# Varying a nanobody against Shigella flexneri PncC

The surface this nanobody covered on PncC, the nicotinamide-nucleotide amidohydrolase of Shigella flexneri, lay where helices meet a pair of strands joined by a short turn. It offered hydrophobic side chains and accessible backbone, with charged residues around the rim.

Target sequence: MTDSELMQLSEQVGQALKARGATVTTAESCTGGWVAKVITDIAGSSAWFERGFVTYSNEAKAQMIGVREETLAQHGAVSEPVVVEMAIGALKAARADYAVSISGIAGPDGGSEEKPVGTVWFAFATARGEGITWRECFSGDRDAVRRQATAYALQTLWQQFLQNT

Starting nanobody: QVQLVETGGGLVQPGGSLRLSCTASGFDVEYANMNWVRQAPGKGLEWLSGINFAGFQTYYADSVKGRFTISRDNAKNTLYLQMNSLQPDDTAVYFCAKAPPFWIRPGAPGALDIWGQGTQVTVSS

A model of the two together, with the target as the first chain:
């Protein structure tokens, strides 16, 4: 997805959040703040995005948004249980209506047979107690993986929670 | 090996109180949507109360609102139902149950996928 396409998607997401009077937060690891950047590219986005969390280390995940050290030790940072706790932790800490969490292996190193480079876990959670998780394996270099993960986070938020009123 | 085990049922006099417990294993109650449901003799299932993962929002059926209180202790991985002002028509098997892990709930309780074995509550005059 190009920068222009990301901007357009961000505008769709922002308009839907604004129409609902709702806010979104983020818990980003491998994307490094790129989701929050794309959200805030829209003028007036402070109306639906107050804060996001860049939880780039396991310690930051635990300290900033309450991911349990036991979960990190048992499953690793790139895992369904961890992104679930990231999304819920961010949702609670931000008092948001929606949260998206992203943890993955952007590369060039860090992959394994079970979790190859490009593996990214997502969780989406709402203040109403709704949630989904998803795993993708994106192709390309580190920048391409991070860009695709950013696009996927916003696209899924739109499709699963905001498009269907 | 996901499991829910209810305890704390028993015999109580009308107007009495009872506290039910539900201990979870294989998942964390802190990150789940948890519910209490009962089945009176010869009747269908009645949803009573729920607590969601997003925080501390609690929900109650009209039949128990003001008398029953749902809560959880995340450190013990345990869900509670405090039942006050019990009446004979509260006699039932009480179950704790979990909604499916992370799926869209479009404004109604979804299917409950993991159930405990239940605990008997008898209110006898």
């Amino acid at each position: 997805m190009t920068d222009s396409e990301l901007m357009q998607l961000s505008e769709q997401v922002g308009q839907a959040l604004k129409a609902r009077g709702a806010t979104v937060t983020t818990a980003e690891s491998c994307t490094g703040g790129w989701v929050a950047k794309v959200i805030t590219d829209i003028a007036g986005s402070s109306a639906w995005f107050e804060r996001g969390f860049v939880t780039y280390s396991n310690e930051a995940k635990a300290q900033m948004i309450g991911v349990r050290e036991e979960t990190l030790a048992q499953h690793g940072a790139v895992s369904e249980p961890v992104v679930v706790e990231m999304a819920i932790g961010a949702l609670k800490a931000a008092r948001a209506d929606y949260a998206v969490s992203i943890s993955g292996i952007a590369g060039p190193d860090g992959g394994s047979e079970e979790k190859p480079v490009g593996t990214v876990w997502f969780a989406f959670a709402t203040a109403r107690g709704e949630g989904i998780t998803w795993r993708e394996c994106f192709s390309g270099d580190r920048d391409a993986v991070r860009r695709q993960a950013t696009a996927y986070a916003l696209q899924t938020l739109w499709q699963q929670f905001l498009q269907n009123t | 090996q996901v499991q829910l085990v209810e305890t704390g049922g028993g015999l109580v006099q009308p107007g009495g109180s009872l506290r039910l417990s539900c201990t979870a294993s294989g998942f964390d109650v802190e990150y789940a949507n948890m519910n209490w449901v009962r089945q009176a003799p010869g009747k269908g299932l009645e949803w009573l109360s729920g607590i969601n993962f997003a925080g501390f929002q609690t929900y109650y059926a009209d039949s128990v609102k003001g008398r029953f209180t749902i809560s959880r202790d995340n450190a013990k991985n345990t869900l509670y139902l405090q039942m006050n002002s019990l009446q004979p028509d509260d006699t039932a098997v009480y179950f704790c149950a979990k909604a499916p892990p992370f799926w869209i709930r479009p404004g109604a309780p979804g299917a409950l996928d993991i159930w405990g074995q239940g605990t008997q509550v008898t209110v006898s005059s």

Each chain is numbered sequentially, without an antibody numbering scheme. All structures were predicted, and every effect reported here rests on a computed assessment of the interface rather than a measurement.

At the start, binder Y31, F53 and F102 gathered around target I88, with the two phenylalanines also reaching the strands. Binder D28 paired with target R68, while binder N33, N52 and W103 hydrogen-bonded to the target backbone. Each trial was built on and compared with the baseline, the best design up to that point.

## Trial 1: E30D

The replacement E30D in CDR1 left predicted affinity about the same and was not kept. The glutamate had only grazed target K92, so shortening it may have cost little, although the variant could not be placed reliably.

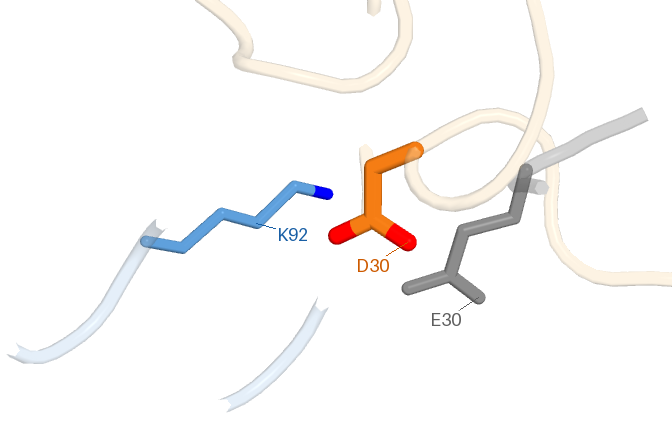
E30D beside target K92, with the old side chain in gray, the new one in orange and the target in blue. Only one of the repeated predictions is pictured each time, with dashes for its possible hydrogen bonds; only those that persist from model to model count as bonds in the text.

## Trial 2: A108D

With A108D in CDR3, predicted binding was essentially unchanged, and the baseline stood. The alanine had no consistent target contact, and the new model was too uncertain to show what the aspartate did.

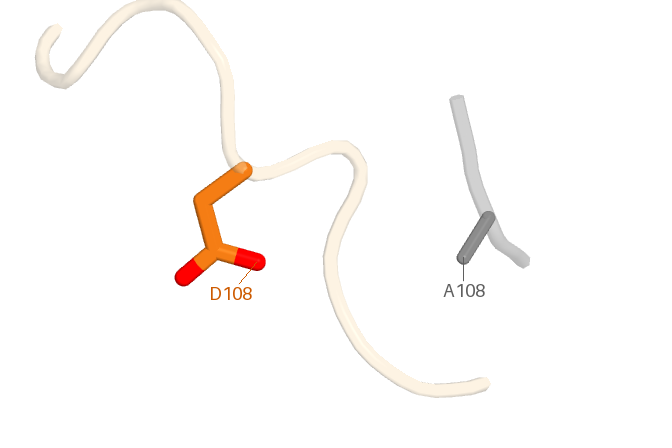
A108D, with the old binder laid onto the new pose and no target residue near enough to draw.

## Trial 3: Y31W/F102G/W103S/I104G

Combining Y31W in CDR1 with F102G/W103S/I104G in CDR3 lowered predicted affinity, and the set was dropped. Binder Y31 had rested on target E85 and I88, and binder F102 on target V84, I88 and the strand from G131 to T133. Binder W103 had shared a backbone hydrogen bond with target G131, while I104 had no regular partner. Removing so much hydrophobic bulk may have hurt, but the new pose was uncertain and no single replacement could be blamed.

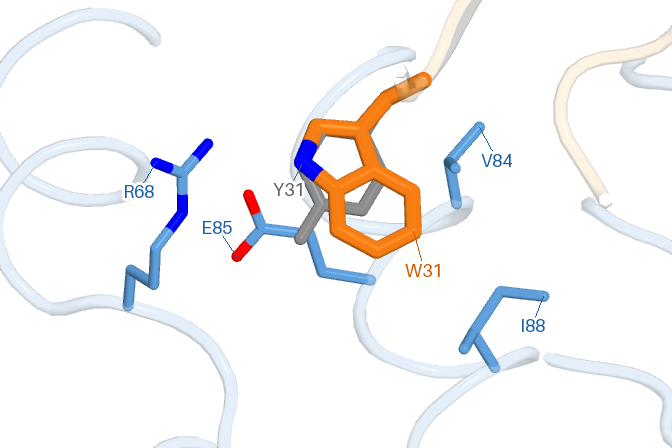
Y31W near target R68, V84, E85 and I88, with the old binder laid onto the new pose.

## Trial 4: Q57R

Q57R in CDR2 made no appreciable difference to predicted affinity and was set aside. The glutamine had merely brushed target A127, and no dependable pose showed whether the added positive charge found a partner.

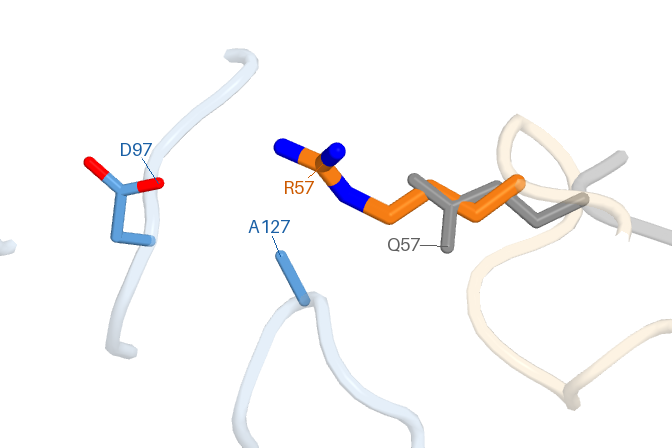
Q57R with target D97 and A127.

## Trial 5: D28T

Predicted binding was slightly weaker with D28T in CDR1, so the aspartate stayed. It had formed a salt bridge with target R68, which neutral threonine cannot make. That loss could account for the small penalty, though the variant's geometry was unresolved.

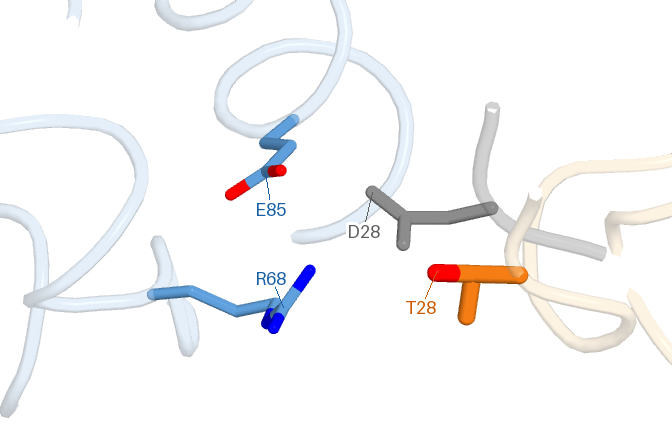
D28T with target R68 and E85.

## Trial 6: F102W

F102W in CDR3 held predicted affinity about level and was not adopted. Tryptophan still lay against target V84, I88 and G131, but traded I132 and T133 for A125. Elsewhere, binder R105 gained hydrogen bonds to target T133, and binder N33 lost its packing against target G129. The patch apparently accepted a larger aromatic ring without rewarding it.

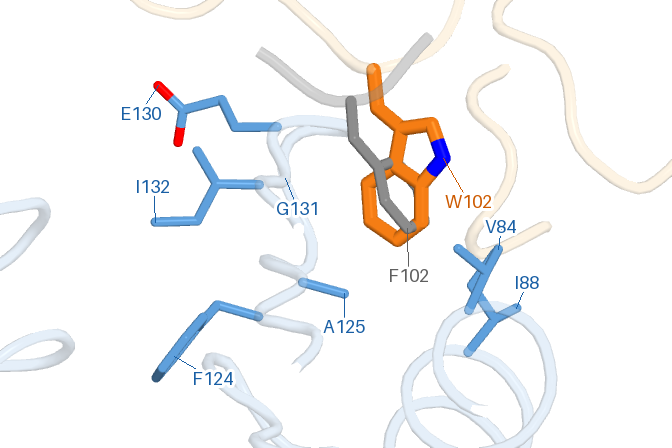
F102W among target V84, I88, A125, G131 and I132.

## Trial 7: I104S

I104S in CDR3 was expected to enhance affinity, and it entered the baseline. The isoleucine had made no lasting contact, and serine only skimmed target T133, but binder P101 gained a backbone-to-backbone hydrogen bond with target G131. A small polar residue may have let the loop settle better against the strand.

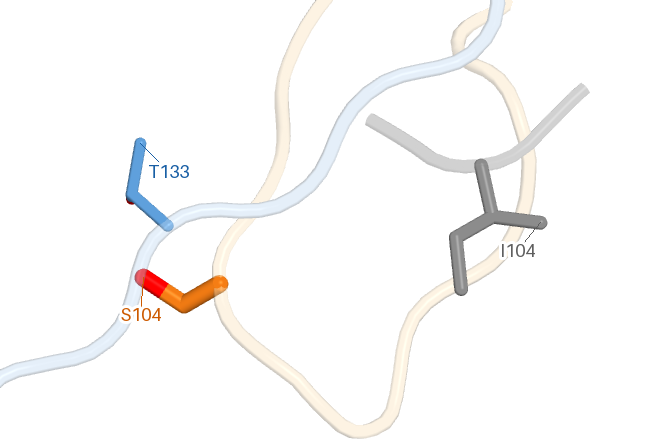
I104S near target T133, with the old binder laid onto the new pose.

## Trial 8: A54D

Predicted affinity was far lower with A54D in CDR2, which was rejected. The alanine had sat against target A127 in the turn. No reliable pose emerged, but a larger, charged group was plausibly hard to fit and keep hydrated at that nonpolar contact.

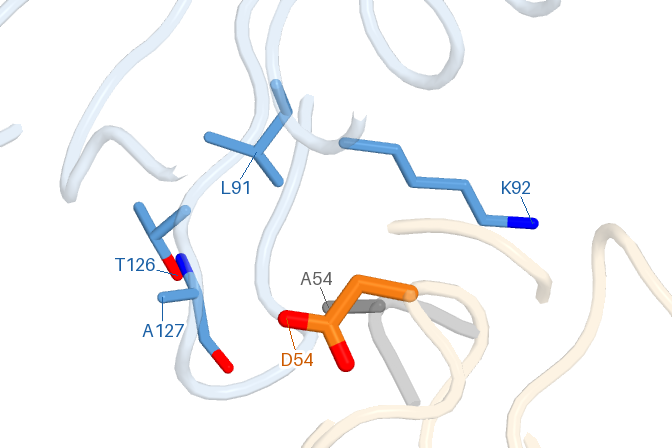
A54D with target L91, K92, T126 and A127.

## Trial 9: Q57K

Q57K slightly weakened predicted binding, leaving the baseline as it was. The glutamine had no stable contact in this baseline, and lysine scarcely reached target A127. Binder R105 gained contacts with target I132 and Q160, while binder F102 lost target A125 and binder W103 lost target I132. The small cost may have come from this CDR3 rearrangement.

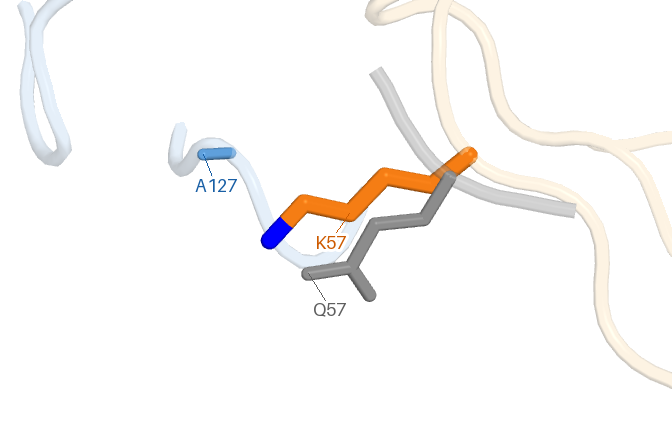
Q57K beside target A127.

## Trial 10: F53Y

Predicted affinity was similar after F53Y in CDR2, so phenylalanine remained. Tyrosine preserved the packing against target I88, A125 and G129 and the backbone hydrogen bond to target K92. It gave up packing against target E130 and hydrogen-bonded to the backbone of T126 and E130. Binder E30, Y31 and R105 also gained contacts. The new bonds may only have repaid the cost of taking a hydroxyl out of water.

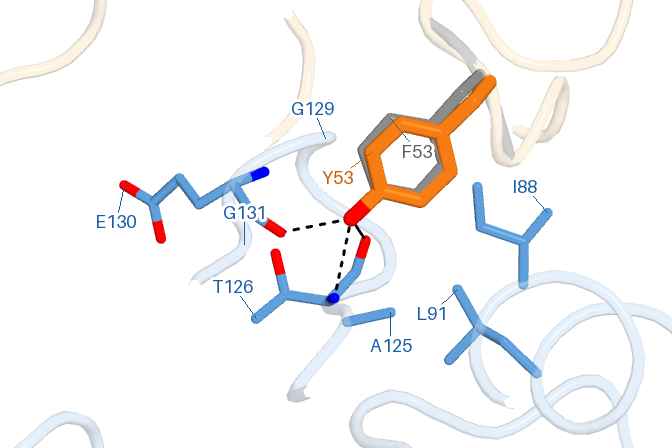
F53Y among target I88, A125, T126, G129 and E130.

## Trial 11: E30D/Q57K/W103G/P109L

Together, E30D/Q57K/W103G/P109L raised predicted affinity, and all were carried forward. Binder position 30 exchanged the salt bridge it had by then formed with target K92 for light contact with I88 and K92. Binder W103 had leaned on target G131 and I132, whereas glycine hardly met G131. Positions 57 and 109 had no steady partners before or after.

The pose shifted, bringing binder Y31 against target G89 and away from R68, and binder P101 onto target I88. Binder N33 and N52 lost their hydrogen bonds to the backbone of target G129 and A127, respectively. Removing the bulky tryptophan may have allowed a closer fit to the helix, but no variant isolated that replacement.

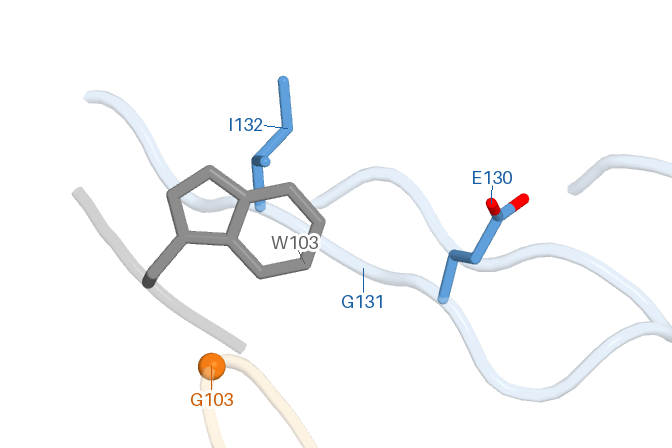
W103G with target E130, G131 and I132.

## Trial 12: F102H

F102H was expected to reduce affinity sharply and was discarded. Phenylalanine had spanned target V84, I88, A125 and G131 to T133. The histidine variant could not be positioned with confidence, but its smaller, more polar ring probably suited this hydrophobic patch less well than phenylalanine or tryptophan.

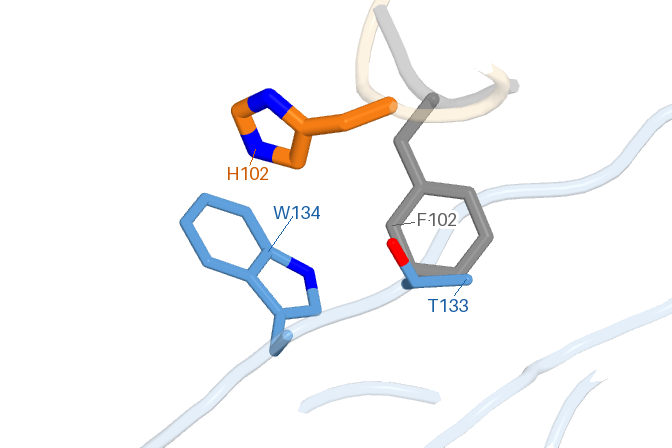
F102H near target T133 and W134, with the old binder laid onto the new pose.

## Trial 13: F53M

With F53M, predicted binding was far weaker, and the baseline was retained. The ring had covered target I88, A125, G129 and E130, while methionine's placement was uncertain. Since tyrosine had been tolerated, the site seemed to favor a flat aromatic face over a flexible hydrophobic chain.

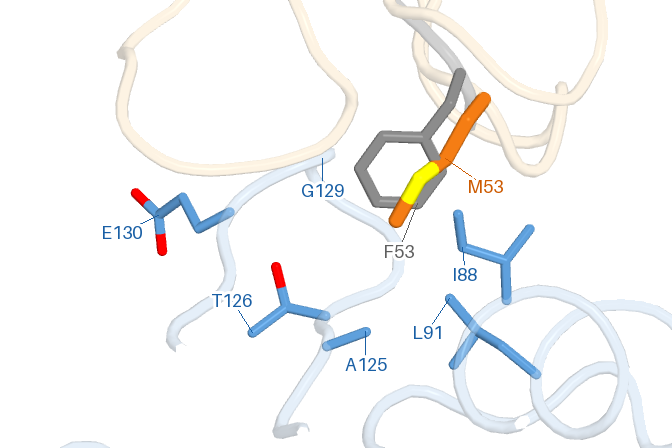
F53M among target I88, A125, G129 and E130.

## Trial 14: G103L

G103L in CDR3 probably lowered predicted affinity and was not kept. Glycine had lightly touched target G131, and leucine found no consistent partner. Binder P101 gained packing against target V84, but binder F53 lost target A125, suggesting that the added bulk disturbed the fit.

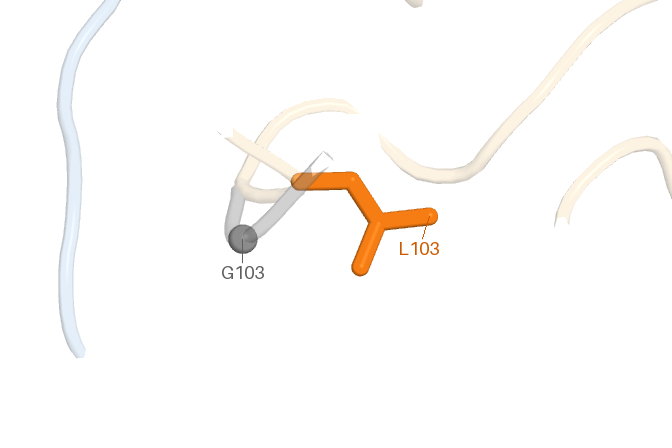
G103L, with no target residue near enough to draw.

## Trial 15: F102T

Predicted affinity fell steeply with F102T, so phenylalanine again stayed. The variant lacked a trustworthy pose, but a short, polar threonine was unlikely to bridge the target's helix and strands as the ring had done.

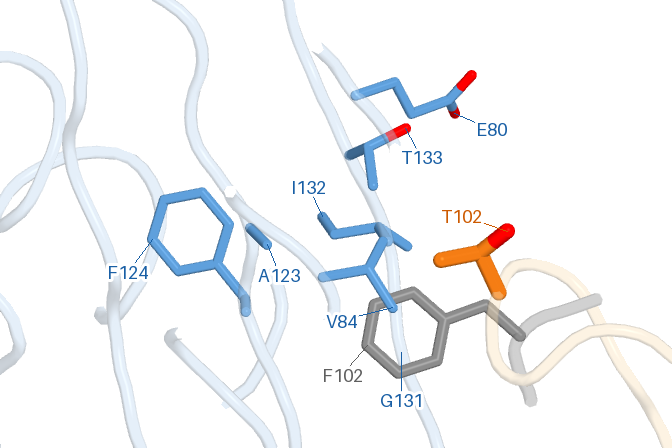
F102T with target V84, A123, G131, I132 and T133.

## Trial 16: A108D

A108D, now made on a different baseline, strengthened predicted binding and was carried forward. Neither alanine nor aspartate engaged the target steadily, so the contacts did not explain the gain. The same replacement had been neutral in trial 2, suggesting that its effect depended on the surrounding sequence.

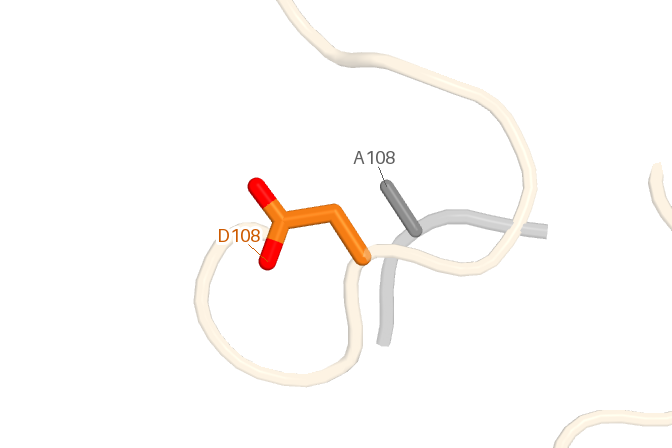
A108D, with no target residue close enough to appear.

## Trial 17: F56G

Predicted affinity was higher with F56G in CDR2, which joined the baseline. Phenylalanine had rested against target R128, whereas glycine made no persistent contact. Losing a contact did not itself explain the benefit, though glycine may have let the loop sit more comfortably beside the turn.

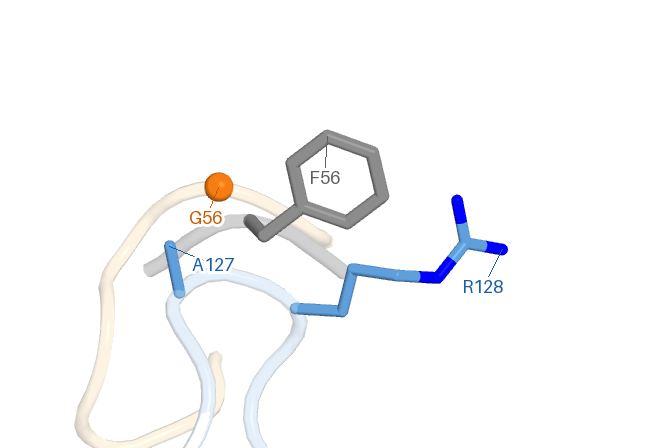
F56G with target A127 and R128.

## Trial 18: N52H

N52H in CDR2 made predicted binding much weaker and was rejected. Asparagine had hydrogen-bonded to the backbone of target R128, while histidine only grazed R128 and G129. Binder D30 and F53 also lost their backbone hydrogen bonds to target K92, and F53 came away from target E130. The bulkier ring appeared to unsettle contacts well beyond its own.

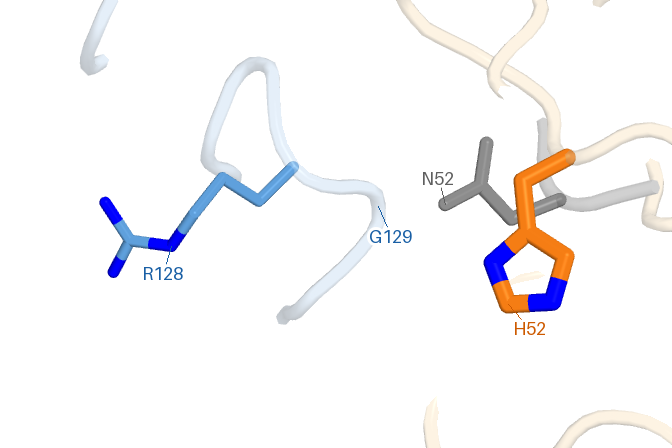
N52H with target R128 and G129.

## Trial 19: D30L

D30L in CDR1 was expected to reduce affinity greatly, and the aspartate was kept. Leucine still lay against target K92, but the backbone hydrogen bond to it disappeared. Binder Y31 moved its hydrogen bond from the backbone of target I65 to G66 and left G89, and both it and binder D28 gained packing against target R68. Since glutamate and aspartate had performed alike, a negative charge near target K92 may have helped hold CDR1 in place.

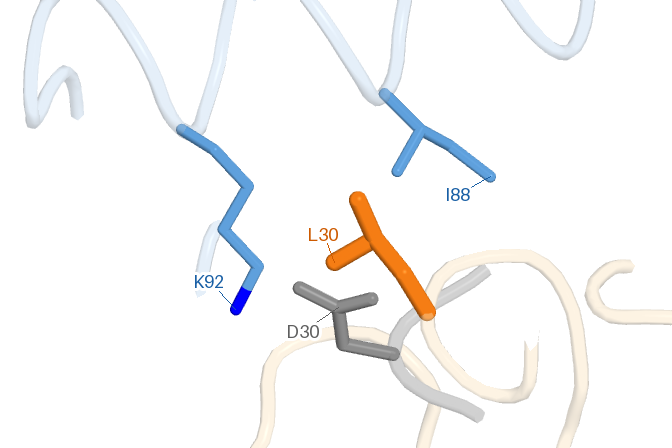
D30L with target I88 and K92.

## The final design

The best design was the baseline from trial 17, carrying E30D/F56G/Q57K/W103G/I104S/A108D/P109L. Its predicted affinity was far higher than that of the start, and its interface was modelled with confidence.

Final sequence: QVQLVETGGGLVQPGGSLRLSCTASGFDVDYANMNWVRQAPGKGLEWLSGINFAGGKTYYADSVKGRFTISRDNAKNTLYLQMNSLQPDDTAVYFCAKAPPFGSRPGDLGALDIWGQGTQVTVSS

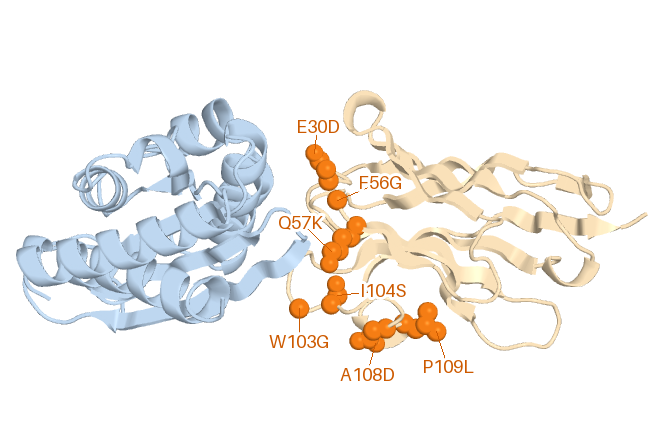
The whole final complex, with the target in pale blue, the binder in pale orange and side chains that differ from the start as orange spheres.

## What this target wants from a binder

The predictions favored an aromatic cluster around target I88. Binder position 102 did best with a large hydrophobic ring, phenylalanine or tryptophan, between target V84 and the strands. Position 53 suited phenylalanine or tyrosine over target A125 and G129. Binder Y31 and P101 completed the packing against the helix, though neither was varied alone.

Around that core, the models preferred aspartate at binder position 28 facing target R68, an acidic residue at 30 near target K92, asparagine at 52 bonding to the turn's backbone, and alanine at 54 against target A127. Small residues were favored at binder positions 56 and 104 and, less certainly, 103. Aspartate at 108 helped only in the later background.

The predictions argued most strongly against histidine or threonine at binder position 102, methionine at 53, histidine at 52, aspartate at 54 and leucine at 30. They favored keeping broad rings on the hydrophobic patch, compact side chains at the turn and acidic residues beside target R68 and K92.